# A nanobody on the strands and loops of dUTP diphosphatase

The surface this nanobody covers on dUTP diphosphatase is made of short strands, their adjoining loops and a bit of helix. It mixes aromatic and aliphatic side chains with charged ones.

Target: MAYSIIPNMFPVTINFVKTHPDAVLPKYNHSDPYTGDSGLDVTAVEDVIIPAKGWVTVPVGLKLGYVTPGYWFRVEGRSGMGFKKHVFPHFGIIDNPYRGDMGVKLYNFSDVNVYFFKGDKVAQLIVYPLIQANVEWADSVIETARGEKGFGSSDKK

Starting nanobody: QVQLQESGGGSVQAGGSLKLSCAASGRDFGLRLMGWFRQAPGQDREFVATIFRSGQTDYADSVKGRFTISRDNAKNTGYLQMNSLKPEDTAVYYCAAVNSAVTSEPEDYPYWGQGTQVTVSS

Residues are numbered sequentially along each chain, not by an antibody scheme. All structures and binding outcomes here are computed, and none has been measured. Each trial swaps binder residues in the template, meaning the best design so far.

## CDR2 and the strand contacts

Problem: Imagine a binder that differs from the template only by F52E+T57W. How would its affinity compare?

Solution: Predicted affinity is far lower. The binder's Phe52 lies against target Asp47, Ile49, Tyr115 and Phe117, while its Thr57 only grazes Ile49. The variant cannot be placed reliably. A carboxylate beside Asp47 is a plausible cause, though the bulky tryptophan may contribute.

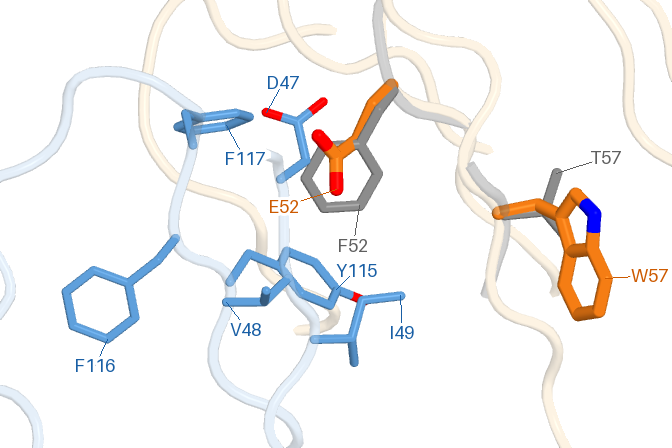
F52E+T57W laid onto the template's pose near target Asp47, Ile49, Tyr115 and Phe117, with old side chains gray, new ones orange and target residues blue. Only one of the repeated predictions is pictured each time, with dashes for its possible hydrogen bonds; some don't hold up in repeat predictions, and the text doesn't count them.

Problem: Does S104Q, in CDR3, weaken binding?

Solution: No, it is predicted to strengthen it. Like serine, the binder's Gln104 pairs backbone to backbone with target Asn113. It gives up contact with Tyr115, but its longer side chain rests on Asn113 and hydrogen-bonds to that residue's backbone, probably securing the loop. Binder Thr103 also gains contact with target Val114. S104Q joins the template.

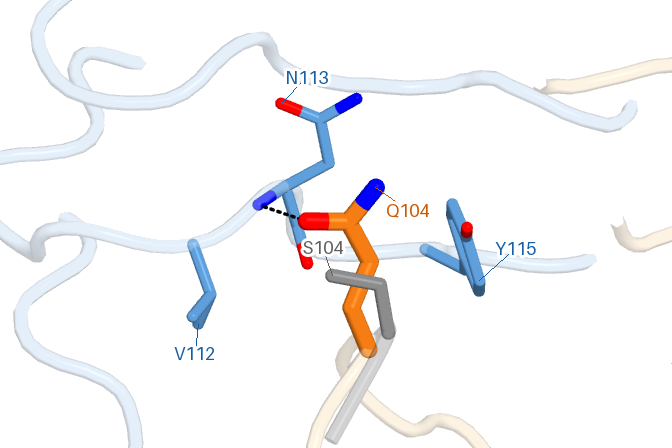
S104Q beside target Val112, Asn113 and Tyr115.

Problem: Will L33Y+F52S let the binder engage the target more strongly?

Solution: No, far less strongly in the prediction. Binder Leu33, in CDR1, and Phe52 both cover target Tyr115 and Phe117, and the variant has no trustworthy pose. Enlarging one while shrinking the other may spoil that shared fit.

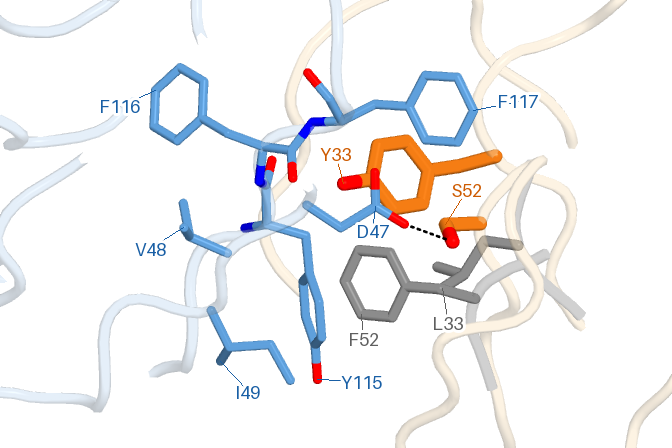
L33Y+F52S near target Asp47, Ile49, Tyr115 and Phe117.

Problem: What is the impact of S54Y on binding strength?

Solution: Predicted strength is essentially unaffected. The binder's Ser54 hydrogen-bonds to target Asp47, whereas tyrosine only brushes Asp47 and Lys118. That bond appears dispensable, and the template keeps serine.

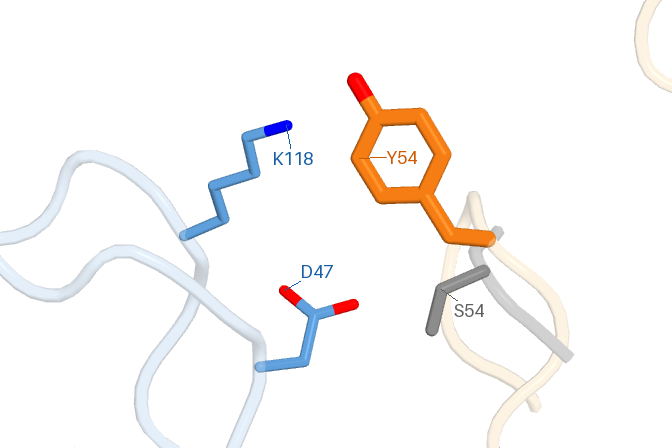
S54Y beside target Asp47 and Lys118.

## Along CDR3

Problem: Is the T103S+E105R variant a poorer binder than the template?

Solution: No, it is predicted to be a better one. Binder Ser103 keeps threonine's contact with target Val114 but leaves Val112, which Gln104 now touches. Binder Arg105 rests on Val112, as glutamate did. The charge reversal may suit nearby target Asp111, but neither swap is tested alone. Both are carried forward.

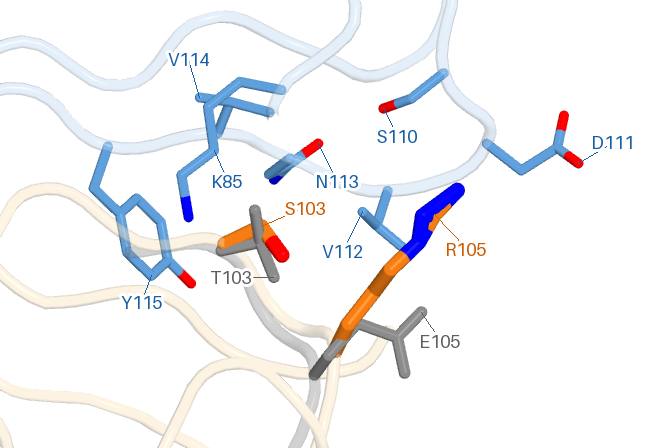
T103S+E105R near target Asp111, Val112 and Val114.

Problem: Suppose the template changes only by N99W+A101S. How would its affinity compare?

Solution: Computed affinity is roughly unchanged. Binder Trp99 skims target Phe117 just as asparagine does. Binder Ser101 retains alanine's backbone hydrogen bond to target Lys85 and its contact with Phe116, and adds a hydrogen bond to Asp120. That bond may merely replace one to water. Neither swap is kept.

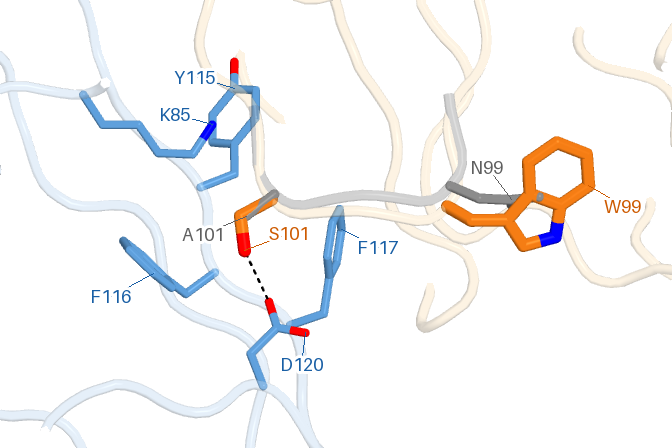
N99W+A101S near target Lys85, Phe116, Phe117 and Asp120.

Problem: Does Y109E weaken binding?

Solution: Yes, the prediction is much weaker, and the swap is dropped. Binder Tyr109 hardly meets target Tyr115, yet glutamate leaves no dependable pose. So light a contact does not explain the loss; perhaps the ring supports CDR3's shape.

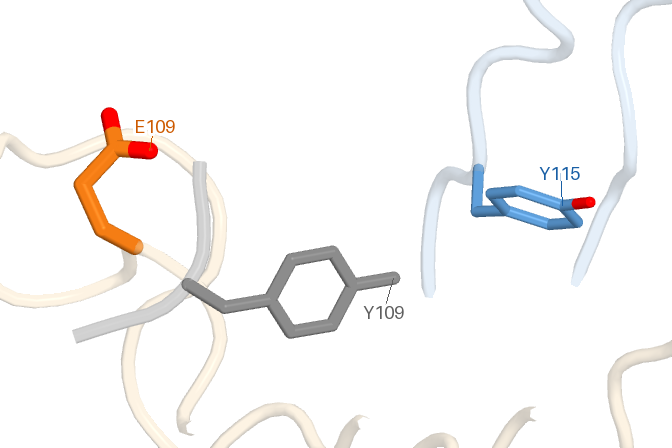
Y109E near target Tyr115.

## Where CDR2 and CDR3 flank Tyr115

Problem: Will Q56L+V102A let the binder engage the target more strongly?

Solution: Yes, more strongly, as modelled. Binder Gln56 touches target Ile49; leucine offers it a nonpolar partner and also reaches Asp47. Binder Ala102 loses valine's packing against target Tyr115 but preserves their backbone hydrogen bonding. Either swap could drive the gain, and both enter the template.

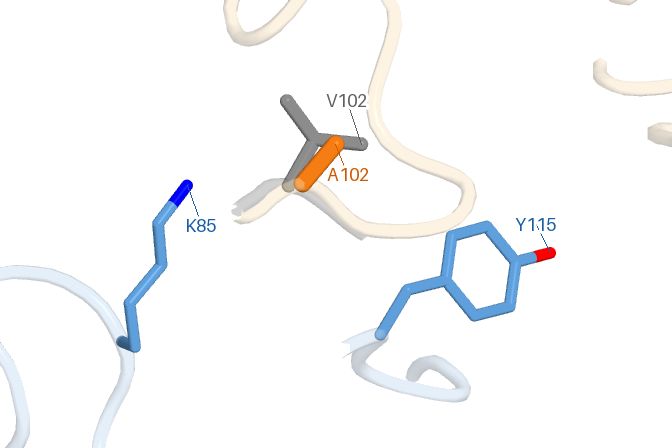
V102A beside target Lys85 and Tyr115.

Problem: How does F52V+S103Q affect binding strength?

Solution: Predicted strength falls sharply. Binder Val52 holds target Asp47 and Phe117 but loses Ile49 and Tyr115. Binder Thr50 also loses its packing with Tyr115, and Asp58 with Ile49. Binder Gln103 extends beyond target Val114 to Val112 and Lys85, hydrogen-bonding to the lysine's backbone, and Gln104 regains Tyr115. The longer residue at 103 may shift the fit at CDR2's expense, though valine could share the blame.

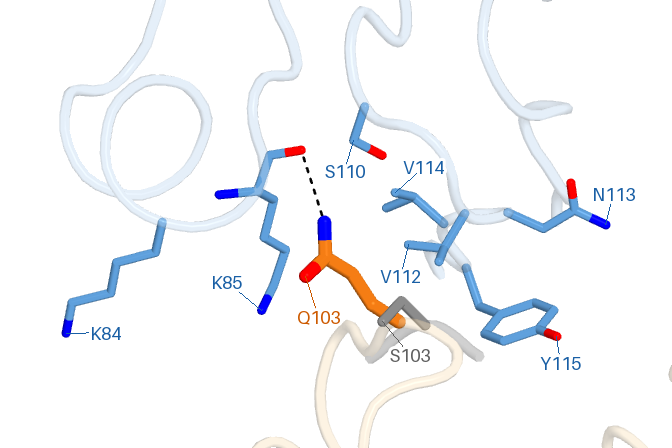
S103Q among target Lys85, Val112 and Val114.

Problem: Is R32K+F52Y a poorer binder than the template?

Solution: No, it is predicted to be equivalent. Binder Lys32 stays on target Phe117 but lacks arginine's salt bridge to Asp120 and hydrogen bond to the Lys118 backbone. Binder Tyr52 keeps phenylalanine's contacts and adds hydrogen bonds to the backbone of target Val48 and Phe116, while binder Asp58 slips off Ile49. Gains and losses may cancel, and the template stands.

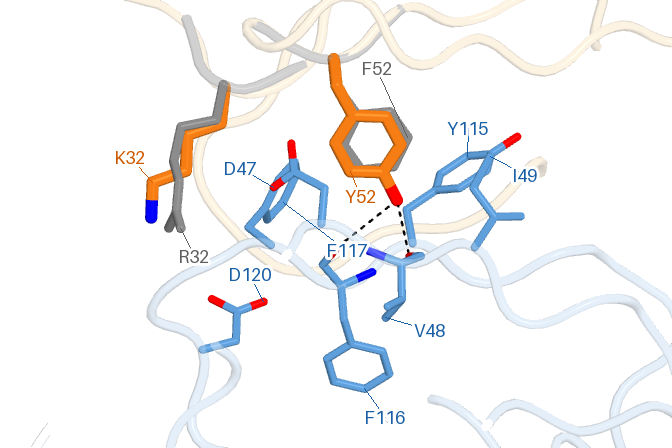
R32K+F52Y near target Val48, Phe116, Phe117 and Asp120.

Problem: Picture the template with only L56F+S103K changed. How would its affinity compare?

Solution: Expected affinity is much lower. Binder Phe56 touches target Asp47 but loses leucine's hold on Ile49. Binder Lys103 reaches past target Val114 to Val112 and Lys85, bringing like charges together. Either could hurt, although the result echoes the earlier variant with a long residue at 103.

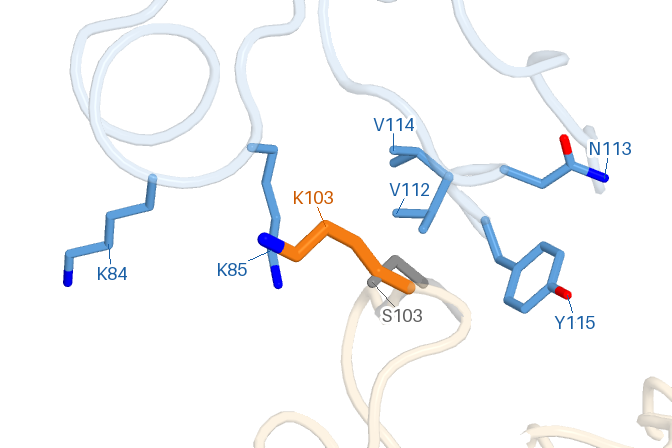
S103K among target Lys85, Val112 and Val114.

## Around Ile49 and Phe117

Problem: Does L56I weaken binding?

Solution: No, predicted binding looks unaffected. The binder's Ile56 meets target Asp47 and Ile49 just as leucine does, suggesting that either branching pattern fits. Leucine stays.

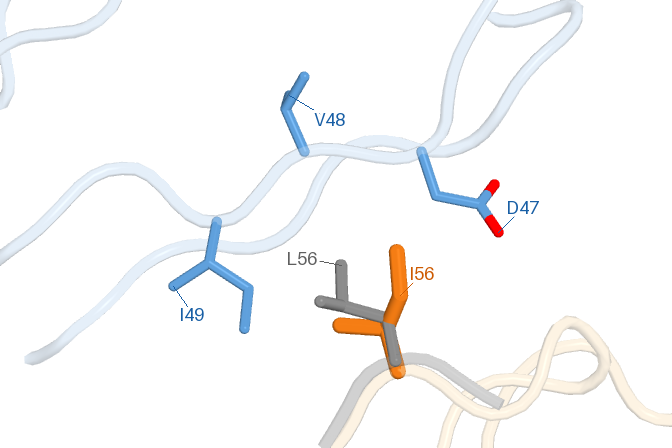
L56I beside target Asp47, Val48 and Ile49.

Problem: Will R32H+F52W let the binder engage the target more strongly?

Solution: No, less strongly, by the prediction. Binder His32 keeps target Phe117 but loses arginine's bonds to Asp120 and the Lys118 backbone. Binder Trp52 covers the same residues as phenylalanine without adding tyrosine's hydrogen bonds, so the loss at 32 may go uncompensated.

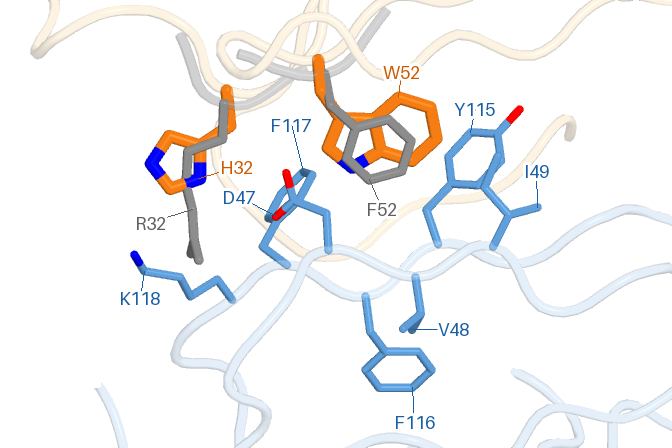
R32H+F52W near target Asp47, Ile49, Tyr115, Phe117 and Lys118.

Problem: What does T50I do to binding strength?

Solution: Computed strength is about the same. Binder Thr50 both touches and hydrogen-bonds to target Tyr115, while isoleucine only touches it. Extra nonpolar surface may offset the missing bond. Threonine stays.

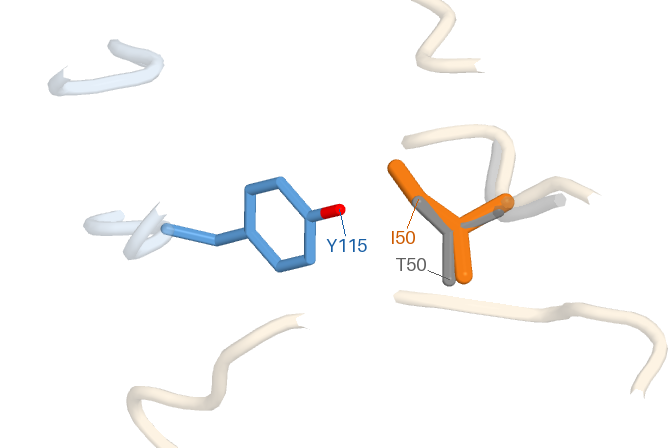
T50I beside target Tyr115.

Problem: Is F52T+S100T a poorer binder than the template?

Solution: No, the two are predicted to be comparable. Binder Thr52 loses target Ile49 and Tyr115, but keeps Phe117 and Asp47 and hydrogen-bonds to the latter, as the backbone of binder Ser54 now does too. Binder Thr100, like serine, only grazes Phe117. Polar bonds seem able to stand in for the ring's packing. Neither swap is adopted.

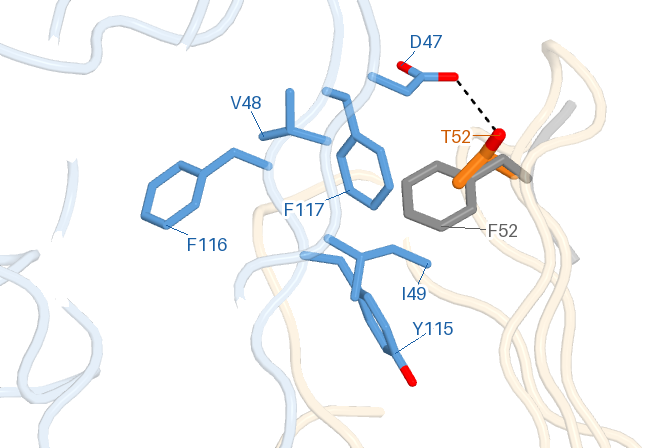
F52T near target Asp47, Ile49, Tyr115 and Phe117.

## The whole interface

The best design carries Q56L+V102A+T103S+S104Q+E105R and is predicted to bind far better than the starting nanobody. In its confidently modelled interface, binder Arg105 forms a salt bridge with target Asp111, and binder Asp108 with target Lys85.

Final nanobody: QVQLQESGGGSVQAGGSLKLSCAASGRDFGLRLMGWFRQAPGQDREFVATIFRSGLTDYADSVKGRFTISRDNAKNTGYLQMNSLKPEDTAVYYCAAVNSAASQRPEDYPYWGQGTQVTVSS

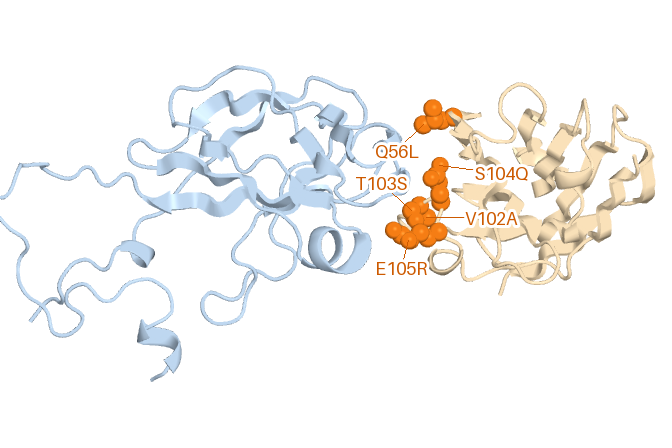
The final complex, target pale blue and binder pale orange, with side chains that differ from the start as orange spheres.

The predictions favor covering the target's Ile49, Tyr115 and Phe117 with binder Leu33, Phe52 and a leucine or isoleucine at 56. Position 52 also accepts tyrosine or threonine in the pairs tried, and both add hydrogen bonds. Arginine at 32 provides a link to target Asp120.

In CDR3, they favor backbone pairing from binder positions 102 and 104 to target Tyr115 and Asn113, with small residues at 102 and 103, glutamine at 104 and arginine at 105. Binder positions 50, 54 and 99 to 101 tolerate the swaps tried.

The predictions argue against replacing binder Tyr109 with glutamate. Less certainly, since these swaps come in pairs, they disfavor long side chains at 103, phenylalanine at 56, glutamate, serine or valine at 52, and losing Arg32's polar bonds without compensation.